A nanobody against a bacterial YjzC family protein

The most distinctive residue of this site on the target, a bacterial YjzC family protein, is a helical asparagine where the nanobody's CDR1 and CDR2 loops converge. None of these binders has been made or assayed, so all structures and binding effects are predictions.

Target sequence: MATGVQEFKTGEKCETKGNYAFVRYVDNPQTPLPTINERNIPLDKGDTFPPIKSQNRAAWWRLT

Starting nanobody (VHH): EVQVVESGGGLVQPGGSLRLSCAASGFSSTFRIKFMAWYRQAPGNQHERVAIINSDGFAMYRDSVKGRFTISRDNAKNTGYLQMNSLKSEDTAVYYCATILSSIEDYDLLFYYWGQGTQVTVSS

Numbering runs sequentially along each chain and follows no antibody scheme. The asparagine is target N37, hydrogen-bonded at the start by binder R32, S55 and D56. Just beyond it, a target strand runs from N40 to L43, with binder F35, I52 and M60 lying against its nonpolar side chains. CDR3 reaches target N19, I36, R39 and N40, while framework R49 and D63 form salt bridges with target D47 and K13, respectively. Each variant is built on the best design so far.

1. Carrying L110Y, the nanobody is predicted to bind less well than the starting design. The CDR3 leucine rests against N19, on a target strand, and with tyrosine there the model finds no reliable docking arrangement. The larger, stiffer ring may not fit the space.

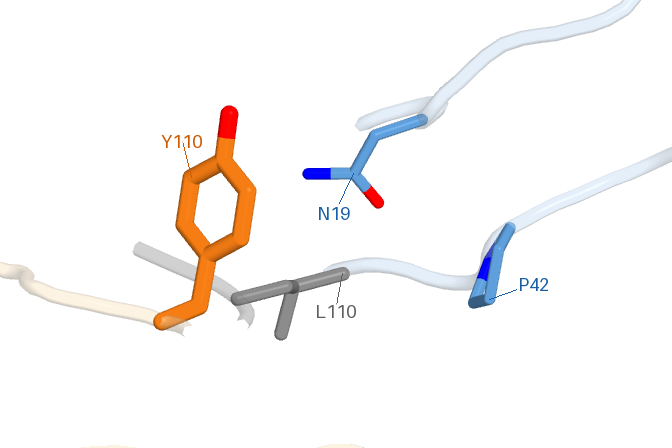
L110Y is laid onto the earlier design's pose, with the old side chain gray, the new one orange, and target N19 and P42 blue. The close-ups each come from a single predicted structure, whose polar contacts are dashed; the description keeps to bonds found in a majority of the models.

2. From what the model says, N54F likely diminishes binding relative to the start. This CDR2 asparagine only grazes target N37 and E38, yet phenylalanine leaves the binder's placement uncertain. A bulky hydrophobic ring is plausibly a poor neighbour for that polar stretch of helix.

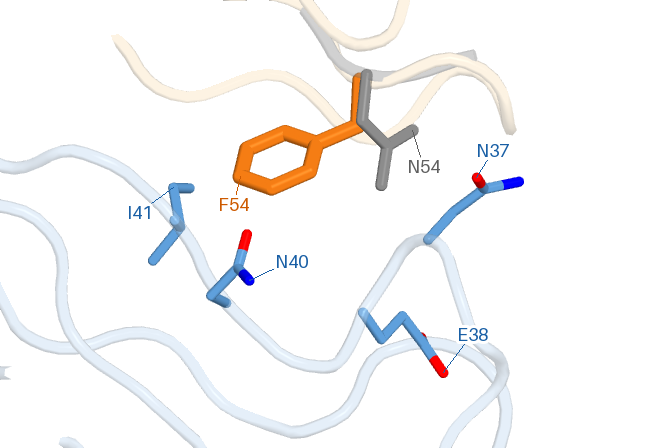
N54F is laid onto the earlier pose beside target N37, E38, N40 and I41.

3. Predicted binding by the L110V variant trails that of the starting design. No dependable pose emerges to show what becomes of the contact with target N19. Since a smaller and a larger side chain both do worse, leucine's particular reach and shape probably matter.

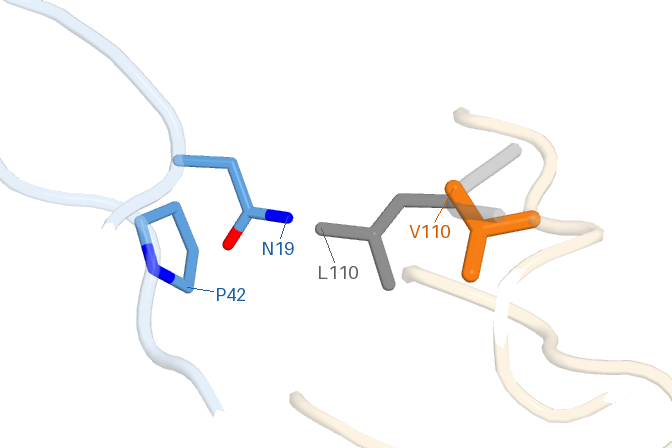
L110V is superimposed on the earlier pose near target N19 and P42.

4. F58N versus the starting design: weaker, by prediction. The CDR2 phenylalanine lies against target P50 and K53, whereas the asparagine variant cannot be placed with confidence. A proline ring and a lysine's methylenes offer good surfaces for an aromatic ring, and a short amide presumably covers them poorly.

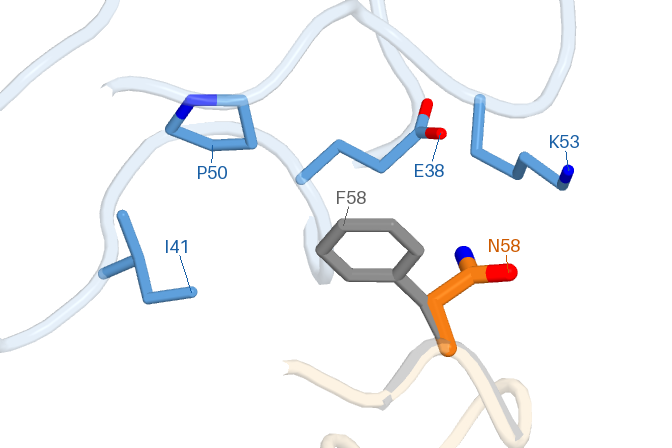
F58N is laid onto the earlier pose among target E38, I41, P50 and K53.

5. Carrying K34Q, the binder is greatly improved over the start in predicted binding, and this becomes the best design so far. Both lysine and glutamine at this CDR1 position hydrogen-bond to target N40, so that contact alone does not explain the gain. Elsewhere, backbone hydrogen bonds appear between binder Y107 and target N40, and between binder D108 and target N19. Binder D63 loses its salt bridge to target K13, and binder D56 now sits near the like charge of target E38. Perhaps the shorter, neutral amide lets CDR3 settle well enough to outweigh those costs.

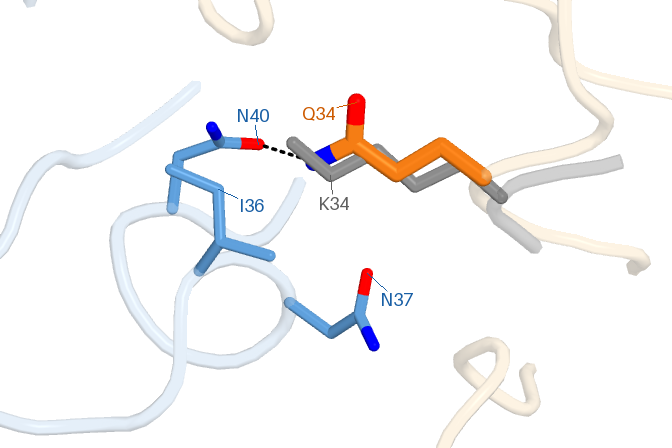
K34Q is shown with target I36, N37 and N40.

6. According to the model, Y107E likely diminishes binding sharply relative to the K34Q design. The CDR3 tyrosine leans on target I36 and has the backbone bond to target N40. Glutamate still touches I36 and gains a salt bridge to target R39, but the backbone bond goes, as do binder Q34's bond to target N40 and binder F58's contact with target I41. The new charge pair seems a poor exchange for these wider losses.

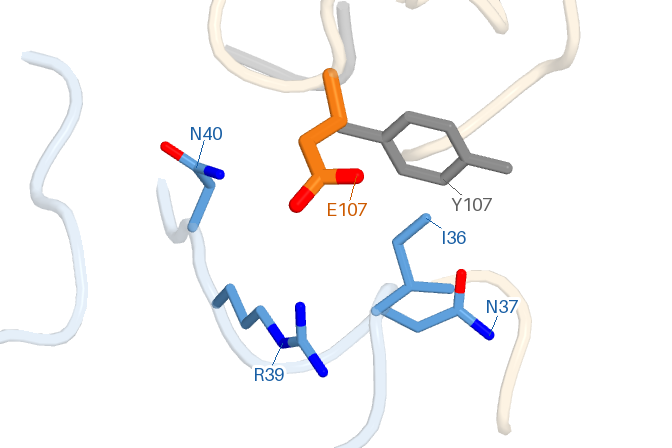
Y107E is shown with target I36, N37, R39 and N40.

7. Computed binding by the D56G variant falls far behind that of the best design so far. The CDR2 aspartate hydrogen-bonds to target T35 and N37 and sits snugly against the latter, while the glycine variant has no trustworthy pose. Any relief from repulsion by target E38 is apparently outweighed by losing the side chain, and glycine may also loosen the loop.

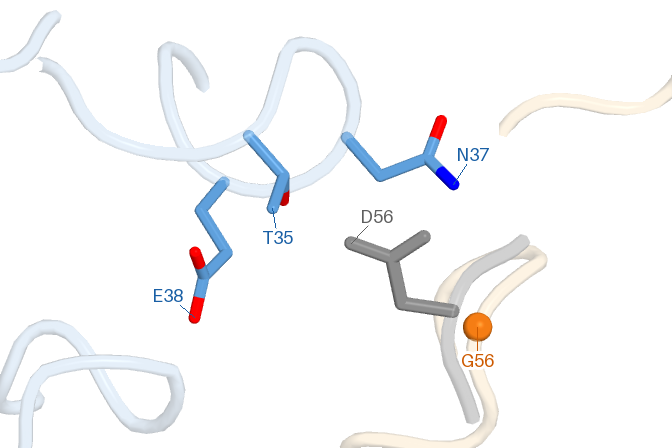
D56G is shown beside target T35, N37 and E38.

8. R32G versus the best design so far: much weaker in the model. The CDR1 arginine hydrogen-bonds to target N37, and glycine makes no lasting contact. Binder Q34 and Y107 also lose their bonds to target N40, and binder F58 comes off target I41. That spread suggests the arginine helps hold the whole binding face in register.

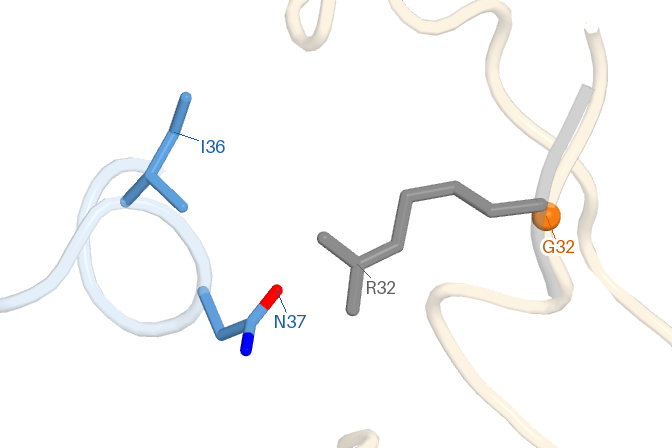
R32G is shown beside target I36 and N37.

9. With I52A, the binder is expected to be severely impaired relative to the best design so far. This CDR2 isoleucine presses against target P42, and trimming it to alanine leaves the complex poorly defined. A methyl group is probably too small to complete the hydrophobic surface around the proline.

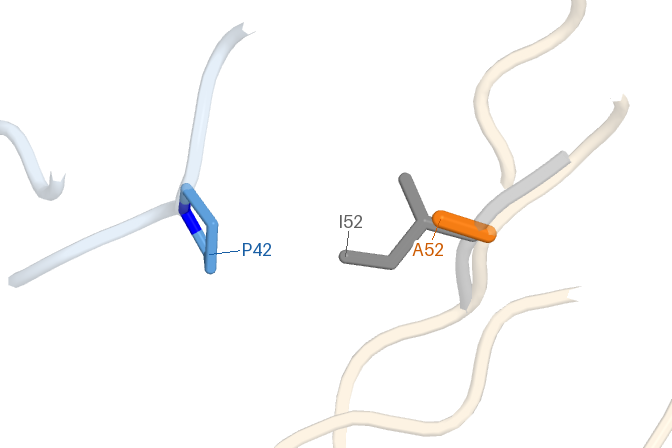
I52A is laid onto the earlier pose next to target P42.

10. From what the model says, S55R likely weakens binding a great deal compared with the best design so far. The CDR2 serine hydrogen-bonds to target N37, but no convincing pose is found with arginine. Its length, its positive charge or both may be unwelcome where binder R32 already meets the same asparagine.

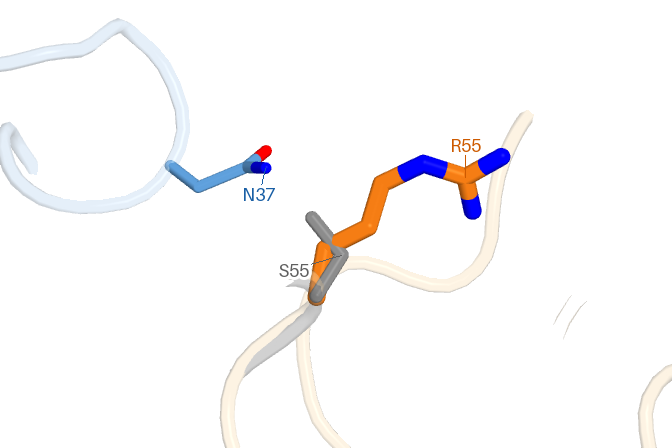
S55R is shown next to target N37.

11. Predicted binding by the S55L variant surpasses that of the best design so far, and the edit is carried forward with K34Q. Leucine replaces serine's hydrogen bond to target N37 with van der Waals contact. Binder F35 gains contact with target N40, while binder Q34 loses its hydrogen bond there. Taken with the arginine result, this suggests room for a moderately larger, uncharged side chain that need not be polar.

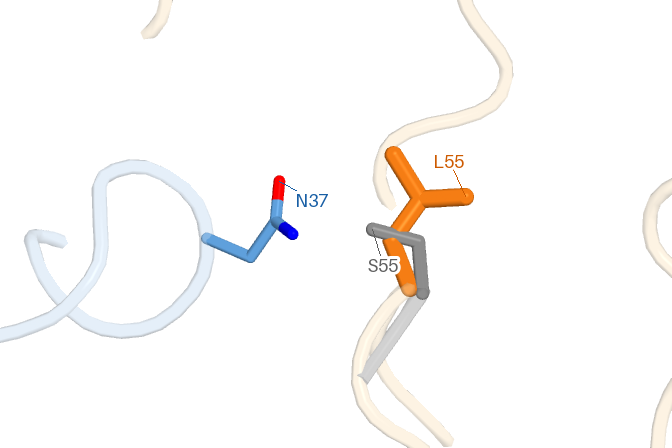
S55L is shown next to target N37.

12. D56T versus the K34Q+S55L design: far weaker, as computed. Threonine still rests against target N37 and removes the like-charge pairing with target E38, but it lacks aspartate's hydrogen bonds to target T35 and N37. As with glycine, the likely reading is that those bonds are worth much more than the repulsion costs.

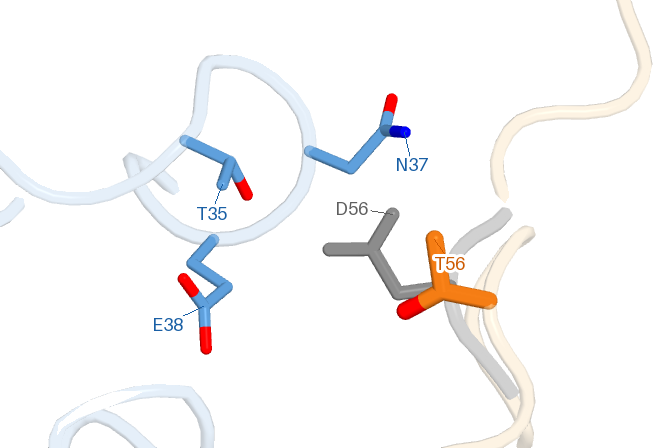
D56T is shown beside target T35, N37 and E38.

13. Carrying L109V, the binder is essentially unchanged in predicted binding, and the best design so far keeps its leucine. Neither side chain at this CDR3 position touches the target consistently, which probably explains the indifference. Binder Q34 regains its hydrogen bond to target N40, with no evident benefit.

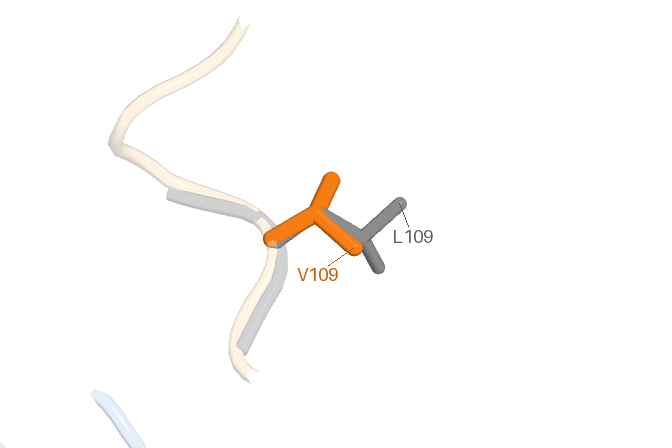
L109V is shown with no target residue close enough to be drawn.

14. The model indicates that D108L likely enhances binding over the best design so far, and the edit joins K34Q+S55L. The CDR3 aspartate hydrogen-bonds to target N40, whereas leucine nestles against target N40 and T64, and both keep the backbone bond with target N19. Binder Q34 recovers its bond to N40 as binder Y107 loses its own. Leucine may gain by covering more surface while avoiding the cost of stripping water from a carboxylate.

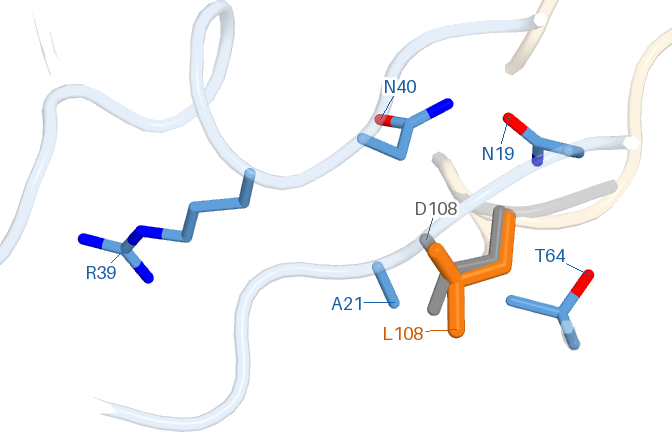
D108L is shown among target N19, A21, R39, N40 and T64.

15. Modelled binding by the Q34K variant trails that of the K34Q+S55L+D108L design, so glutamine stays. The restored lysine keeps the hydrogen bond to target N40 and adds one to the backbone of target I36, but binder R32 loses its bond to target N37. Glutamine is thus preferred in both backgrounds, possibly because the longer, charged lysine disturbs how neighbouring residues sit.

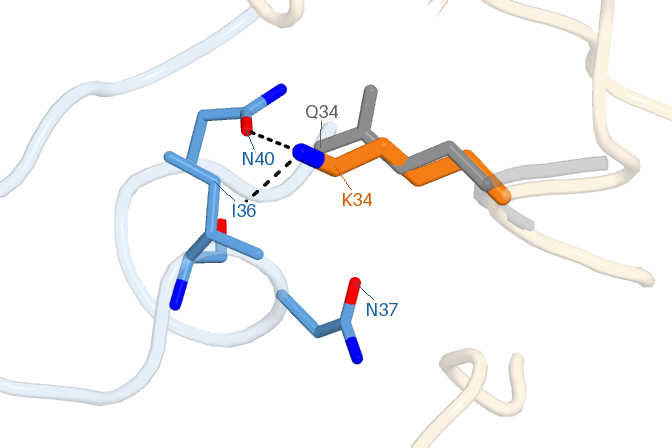
Q34K is shown with target I36, N37 and N40.

16. F35Q versus the best design so far: much weaker, by prediction. The CDR1 phenylalanine spans target N40, I41 and P42, and with glutamine the model cannot settle on a binding mode. A flexible polar chain is presumably no substitute for a flat hydrophobic face along this strand.

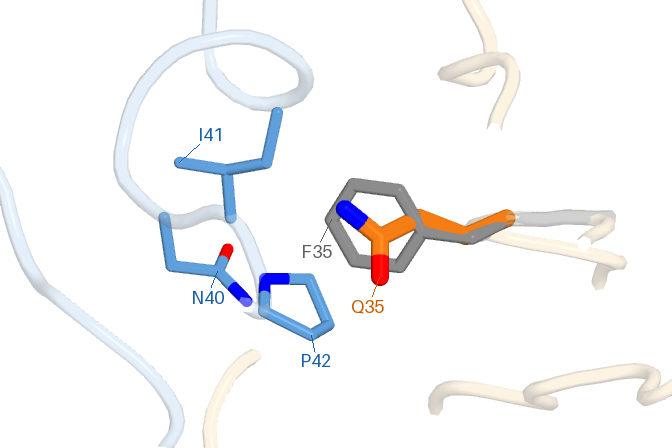
F35Q is superimposed on the earlier pose along target N40, I41 and P42.

The best design overall is K34Q+S55L+D108L. It is predicted to bind far better than the start, and its interface is modelled with confidence.

Final nanobody: EVQVVESGGGLVQPGGSLRLSCAASGFSSTFRIQFMAWYRQAPGNQHERVAIINLDGFAMYRDSVKGRFTISRDNAKNTGYLQMNSLKSEDTAVYYCATILSSIEDYLLLFYYWGQGTQVTVSS

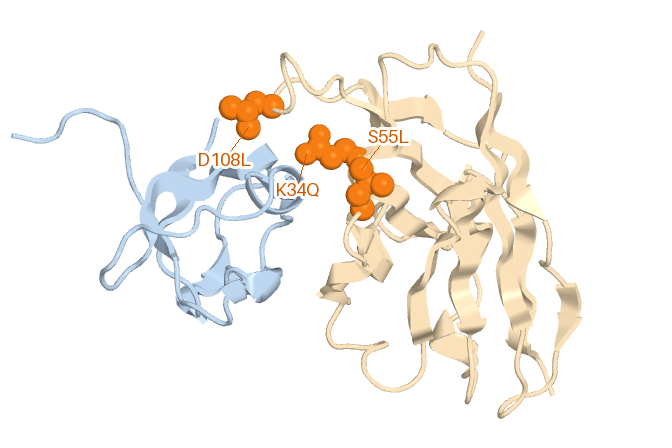
The whole final complex is shown with the target pale blue, the binder pale orange and the side chains that differ from the start as orange spheres.

What the predictions favor against this target is hydrophobic cover over its strand, with well-placed polar groups at the adjoining helix. The target surface formed by I41, P42, L43 and nearby P50 suits aromatic rings at binder positions 35 and 58 and a substantial aliphatic side chain at 52. Binder M60 adds to that cover and binder R49 pairs with target D47, though neither is varied here. Around target N37, the model favors arginine at binder position 32, aspartate at 56 despite nearby target E38, asparagine over a bulky ring at 54, and leucine at 55. Near target N40 and N19, it prefers neutral glutamine at binder position 34 and leucines at 108 and 110, with tyrosine at 107 lying against target I36 and R39.

The predictions argue against shrinking the binder's hydrophobic contacts or making them polar, putting aromatic rings at 54 or 110, placing positive charge at 34 or 55, and giving up the hydrogen bonds of R32 or D56. Nor do they reward a salt bridge or hydrogen bond for its own sake, since at binder positions 55 and 108 a leucine lying against a target asparagine fares better than the polar residue that bonds to it.